The starting design is a nanobody modelled against TusB, a sulfurtransferase complex subunit from Alkalimarinus, where it sits on a helix and neighbouring loops. Every structure and binding outcome here comes from computation, not measurement.

Target: MTTLHILNRSPKQPQPASQCARFYSNNDSVLLIEDAVYYATSATYQRLLNPFQLRKNQPTPTVYALVEDLEARGLASLIHSDIKPISYDQFVDLTVTHDKTSSWY

Starting design: QVQLVQSGGGLVQAGGSLRLSCAASVRDSRILSMGWYRQAPGKQRELVADIWSNGKTNYADSGKGRFTISRDNAKNTVYLQMNRLKPEDTAVYYCHALVRGSRLELAWGQGTQVTVSS

Predicted complex (target, then binder):
């Protein structure tokens, strides 16, 4: 069973990302939308990773960010190289290819 | 919150036609796209067709040339015209809508069975 974890709160509200890390399993994915796309920048990405790295044997998360939300905030040129930018239609495809979605807000 | 109500579907002979409808009920939200995925027994849900607010349409290869998606913006309703149906088109068809209001939401309809007999 694979879960697509969706975050929509900015790094200024870090609890949702911490909760996501607690439930993240191998082969899951993280999708950053709305204000959570601020995590996608090179300057801020470590703050997303921190709760994952505190857990023994926790996998490094696969992380996507919605291009439309990155562009709306002027962030598209600042994204960390490990982030996979995706469009709205790819977002729909992601929800279909995972067994479950969970939103953290 | 978005609600989707599907209608249409049913049993048809191979070579026949069906028209599916999906009406969206939205409040204080903008519909970005609507369309259909389908799921045959034992298979993953797959794209059939979608239509975006800018008018762009996408079709899966399996139905290209036979299926046409259209939209009535006044009713927030999309239609899937399916012609020259084949037994391979037998599946549950789920409409979906991507909607942005205070949050970005992806909603799914209840599903409608399409059965194509040989």
């Amino acid at each position: 069973m694979t879960t697509l974890h969706i975050l929509n709160r900015s790094p200024k509200q870090p609890q949702p990302a911490s909760q996501c890390a607690r439930f993240y399993s191998n082969n899951d994915s993280v999708l950053l939308i709305e204000d959570a796309v601020y995590y996608a920048t090179s300057a801020t990405y470590q703050r997303l990773l921190n709760p994952f790295q505190l857990r023994k044997n926790q996998p490094t998360p696969t992380v996507y960010a919605l291009v439309e939300d990155l562009e709306a905030r002027g962030l598209a040129s600042l994204i960390h190289s490990d982030i996979k930018p995706i469009s709205y239609d790819q977002f729909v495809d992601l929800t279909v290819t995972h067994d479950k979605t969970s939103s953290w807000y | 919150q978005v609600q989707l109500v599907q209608s249409g579907g049913g049993l048809v002979q191979a070579g026949g036609s069906l028209r599916l409808s999906c009406a969206a009920s939205v409040r204080d939200s903008r519909i970005l796209s609507m369309g259909w995925y389908r799921q045959a027994p034992g298979k993953q849900r797959e794209l059939v067709a979608d239509i975006w607010s800018n008018g762009k349409t996408n079709y899966a290869d399996s139905g290209k040339g036979r299926f046409t998606i259209s939209r009535d913006n006044a009713k927030n309703t999309v239609y899937l015209q399916m012609n020259r149906l084949k037994p391979e088109d037998t599946a549950v068809y789920y409409c979906h809508a991507l909607v942005r209001g205070s949050r970005l939401e992806l909603a799914w309809g209840q599903g409608t069975q399409v059965t194509v007999s040989s």

Numbering is sequential along each chain, not by an antibody scheme. Binder residues L32, W52, L98 and L104 surround target Y88, while Y37, R45, L106 and W108 cover target V92, T95 and V96 further along the helix. Binder R100 forms salt bridges with target E34 and D69.

The first candidate carries L98I in CDR3, and its predicted affinity is far lower than that of the starting design. Leucine rests against target Y88 and F91, whereas the variant cannot be placed reliably. Isoleucine branches closer to the backbone and may fit poorly in these surroundings.

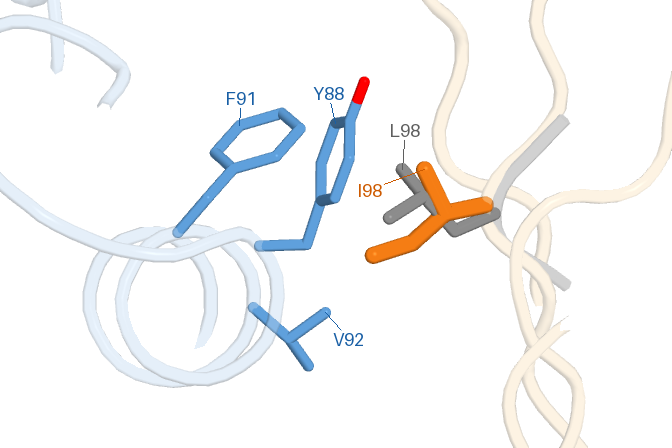
L98I beside target Y88, F91 and V92, with the old side chain gray, the new one orange and target residues blue. The close-ups each come from a single predicted structure, whose polar contacts are dashed; the discussion ignores those that don't recur across predictions.

R100L, in CDR3, likely makes the nanobody a much looser binder. Leucine can replace neither arginine's salt bridges to target E34 and D69 nor its hydrogen bond to Y88, and no dependable pose emerges. This acidic patch appears to need a positive partner.

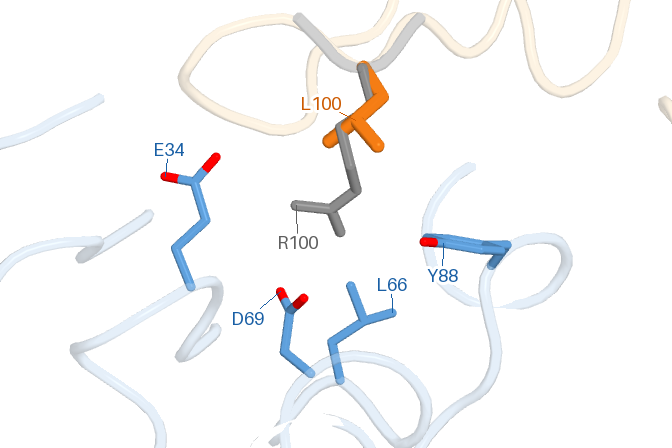
R100L overlaid on the earlier pose, with target E34, L66, D69 and Y88.

According to the structural model, L32A in CDR1 greatly decreases binding. Leucine lies against target Y88, and the alanine variant has no settled position. A lone methyl group is probably too small to engage the ring.

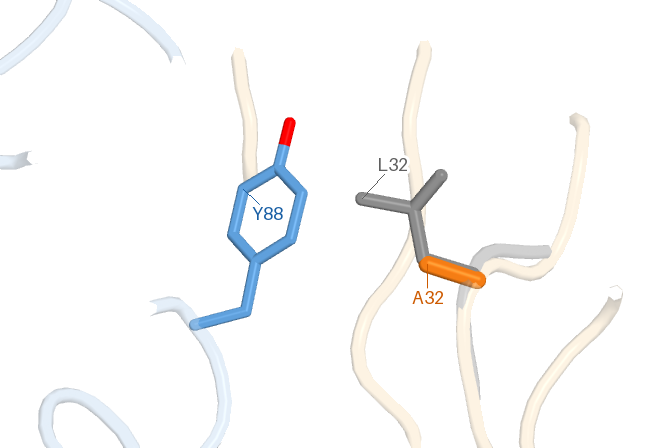
L32A overlaid on the earlier pose, with target Y88.

The binder with L32Q should bind less avidly than the running best, still the starting design. Its placement is again uncertain, suggesting that a flexible, neutral amide is a poor substitute for leucine against target Y88.

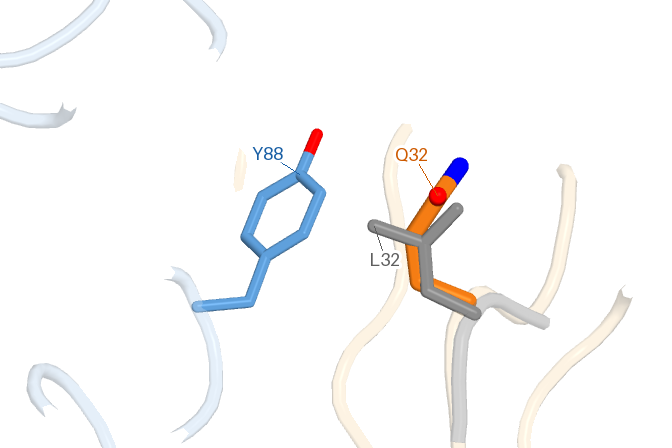
L32Q beside target Y88.

With W52L in CDR2, predicted affinity is higher, and this candidate becomes the running best. Tryptophan touches target Y88 and D89, while leucine makes no lasting contact. Binder N58 gains a hydrogen bond to target D89, and binder H96 meets target V92. Meanwhile, binder Y37 loses its hydrogen bond to target D93, and binder R100 and L104 lose contact with Y88. Removing the bulky ring may let the nanobody settle more favorably overall.

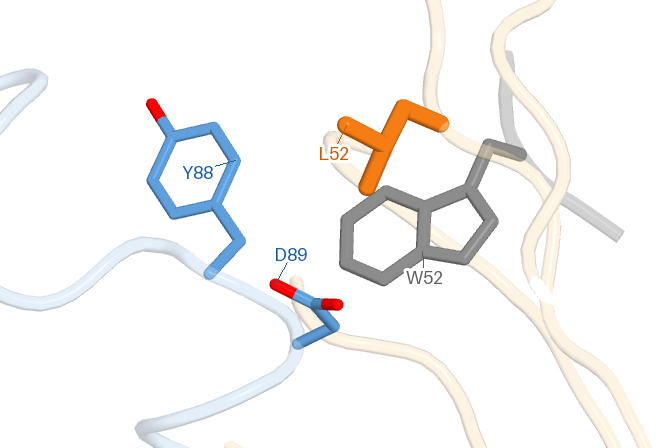
W52L beside target Y88 and D89.

D50S in CDR2 with L106M in CDR3 likely loosens binding. Serine replaces a like-charge encounter with target D89 by a hydrogen bond, methionine keeps leucine's contacts with target V92 and T95, and binder Y37 regains its bond to target D93. These apparently helpful changes do not explain the loss, and neither mutation can be blamed alone.

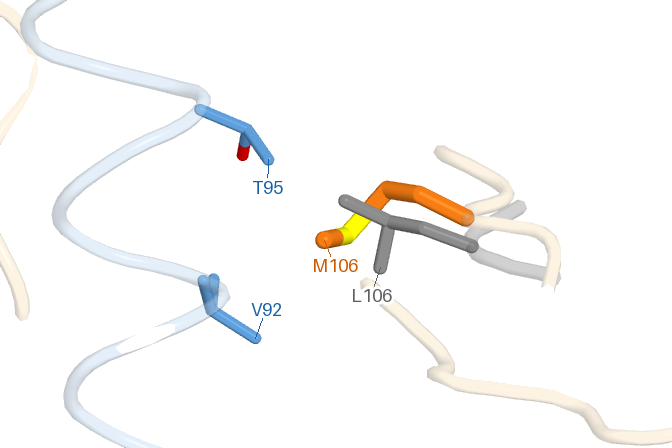
L106M beside target V92 and T95.

In the model, L98I decreases binding when added to the W52L design. Isoleucine keeps target Y88 but trades F91 for V92, which may be a poorer fit in this setting.

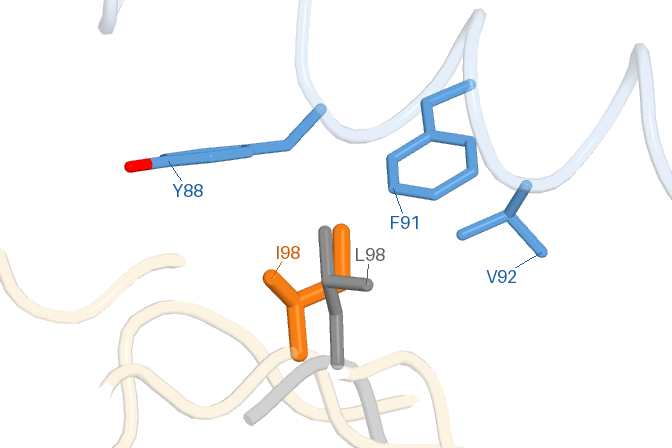
L98I beside target Y88, F91 and V92.

The binder with L32D should bind more avidly than the running best, and the mutation is carried forward with W52L. Aspartate stays against target Y88 and adds a hydrogen bond to it. Binder R100 recovers its own bond to Y88 but gives up its salt bridge to target E34, while binder L98 and L104 gain packing against target V92 and E34, respectively. Polar contacts around the tyrosine plausibly contribute to the gain.

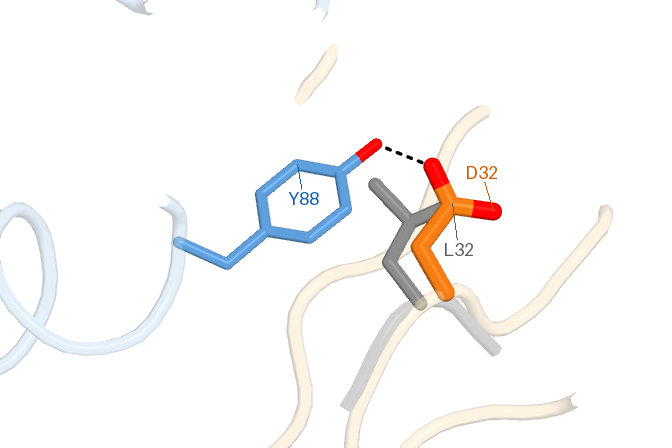
L32D beside target Y88.

For L52F with L98I, predicted affinity is about the same as that of the running best, which stands. Phenylalanine lies against target Y88, which leucine only grazes. Isoleucine loses target F91, but binder L106 picks it up. The two mutations may offset each other, or both may matter little here.

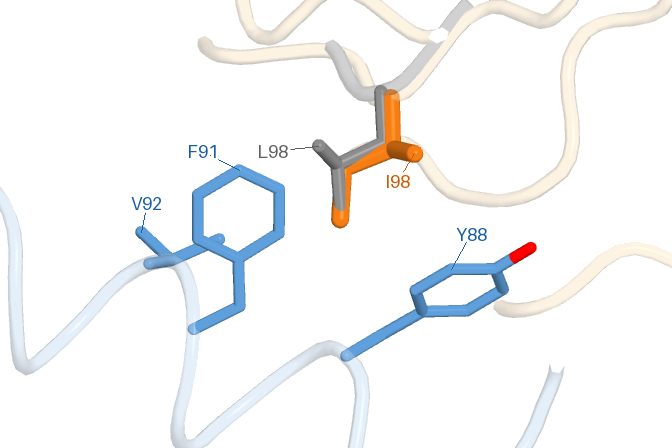
L98I beside target Y88, F91 and V92.

D32H with the CDR3 mutation V99A likely makes a far looser binder. Histidine keeps both the packing and the hydrogen bond at target Y88, and neither residue at binder position 99 touches the target consistently. Binder L104 shifts its packing from target E34 to Y88, and binder R100 and R103 gain polar contacts with target E34 and Y105, respectively. The contacts offer no clear cause.

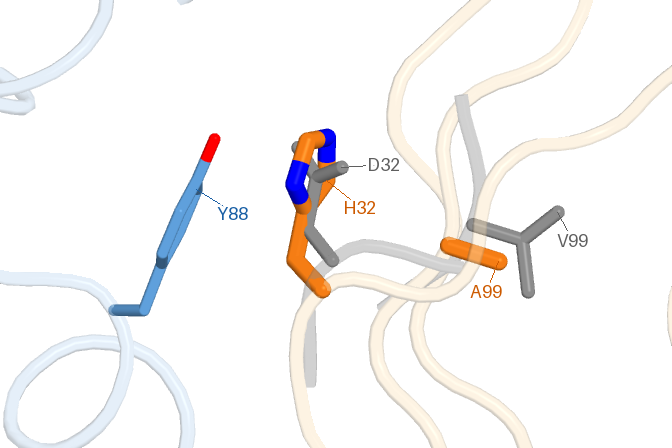
D32H and V99A, with target Y88.

According to the model, D32N with V99A sharply decreases binding. Asparagine resembles aspartate in shape and keeps its contacts with target Y88, though binder L104 no longer packs against target E34. The missing negative charge may matter, but this candidate shares V99A with the previous one, so the effects cannot be separated.

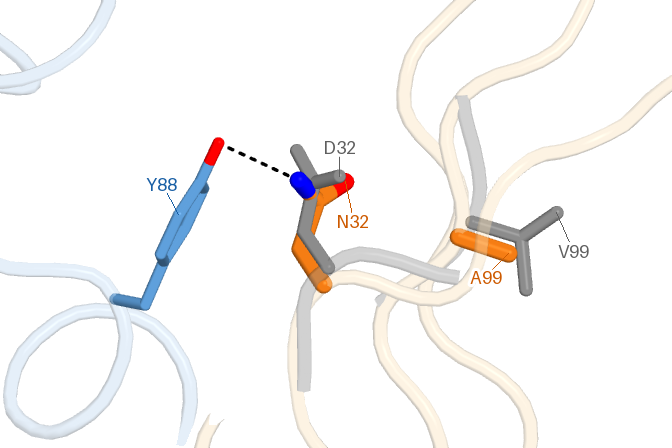
D32N and V99A, with target Y88.

The binder with I31V in CDR1 and L98I should bind more avidly, and it becomes the running best. Position 31 has no persistent target contact before or after. Isoleucine now keeps all of leucine's partners, target Y88, F91 and V92, and binder L106 also reaches F91. Fuller coverage of this patch may help, although neither mutation earns the credit alone. The effect of L98I seems to depend on the surrounding sequence.

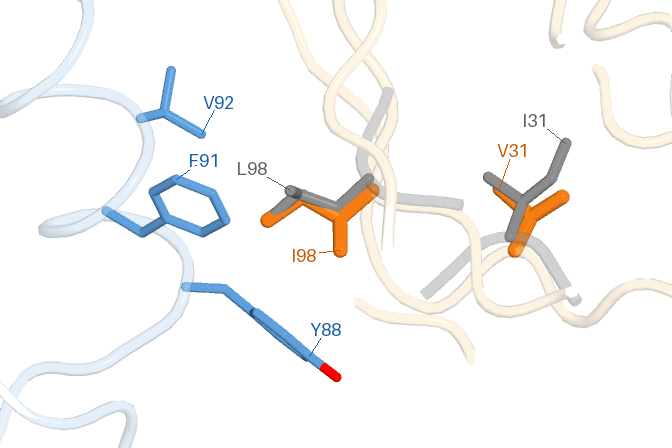
L98I and I31V, with target Y88, F91 and V92.

With L104N in CDR3, predicted affinity is much lower. Leucine nestles against target I33, E34 and F91, with a backbone hydrogen bond to E34, while the asparagine variant finds no reliable placement. A polar amide probably suits this largely hydrophobic site poorly.

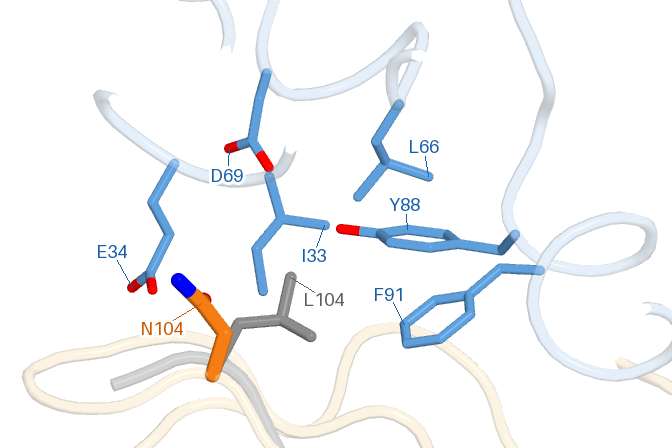
L104N overlaid on the earlier pose, with target residues including I33, E34 and F91.

L104F likely makes the nanobody a far looser binder. Phenylalanine keeps target I33 and F91 and reaches L66 and Y88, and binder Y37 regains its bond to target D93. However, both the packing and the backbone bond at target E34 disappear, suggesting that the larger ring displaces the loop.

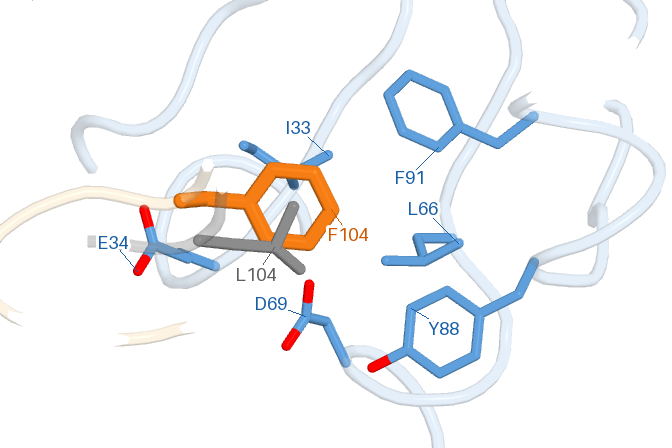
L104F among target I33, E34, L66, D69, Y88 and F91.

In the structural model, D32Y strongly decreases binding. Tyrosine still touches target Y88 but loses the hydrogen bond, and neighbouring binder S33 loses its contact with that ring. This single mutation supports a preference for a small, acidic side chain here.

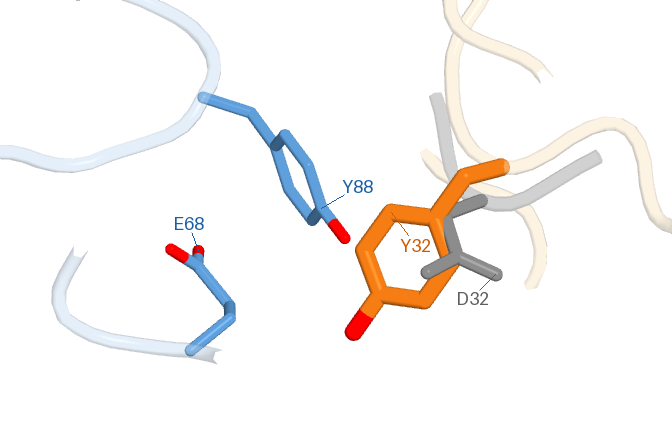
D32Y beside target E68 and Y88.

The binder with S33L in CDR1 should bind about as avidly as the running best, so serine stays. Both side chains rest against target Y88, and the added bulk finds no new partner.

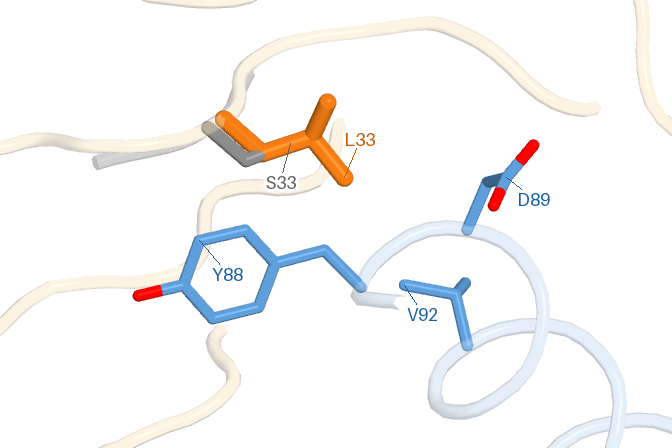
S33L beside target Y88, D89 and V92.

The best design overall carries I31V, L32D, W52L and L98I. Its interface is modelled with confidence, and it is predicted to bind far better than the starting design.

Final design: QVQLVQSGGGLVQAGGSLRLSCAASVRDSRVDSMGWYRQAPGKQRELVADILSNGKTNYADSGKGRFTISRDNAKNTVYLQMNRLKPEDTAVYYCHAIVRGSRLELAWGQGTQVTVSS

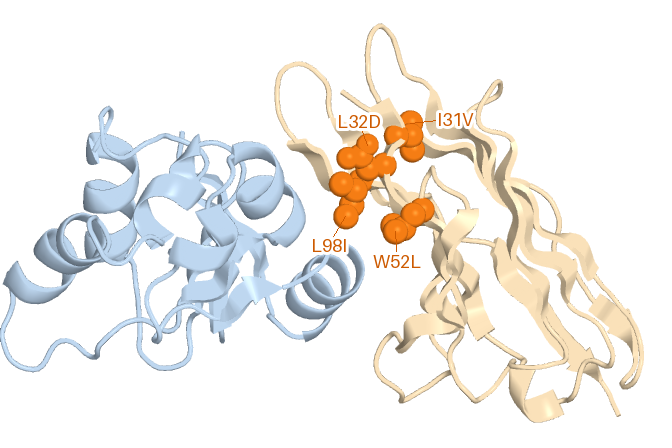
The final complex, with the target pale blue, the binder pale orange and side chains that differ from the start as orange spheres.

The predictions favor a binder that covers target Y88, F91, V92, T95 and V96 with a largely hydrophobic surface, supplied here by I98 and L106 with framework Y37, R45 and W108. They favor leucine at binder position 104, against target I33, E34 and F91, and arginine at 100, paired with target D69. Aspartate is preferred at 32, where it joins R100 in hydrogen bonding to target Y88. At 52, leucine fares better than tryptophan, with binder N58 then bonding to target D89. Isoleucine at 98 is conditional, appearing in an improvement only alongside V31, D32 and L52.

The predictions argue against replacing R100 with a hydrophobic residue, putting a polar amide or an aromatic ring at 104, and using a tiny, bulky or neutral polar side chain at 32. The pair D50S and L106M and the combinations containing V99A are also disfavored, and added contacts alone do not ensure tighter predicted binding.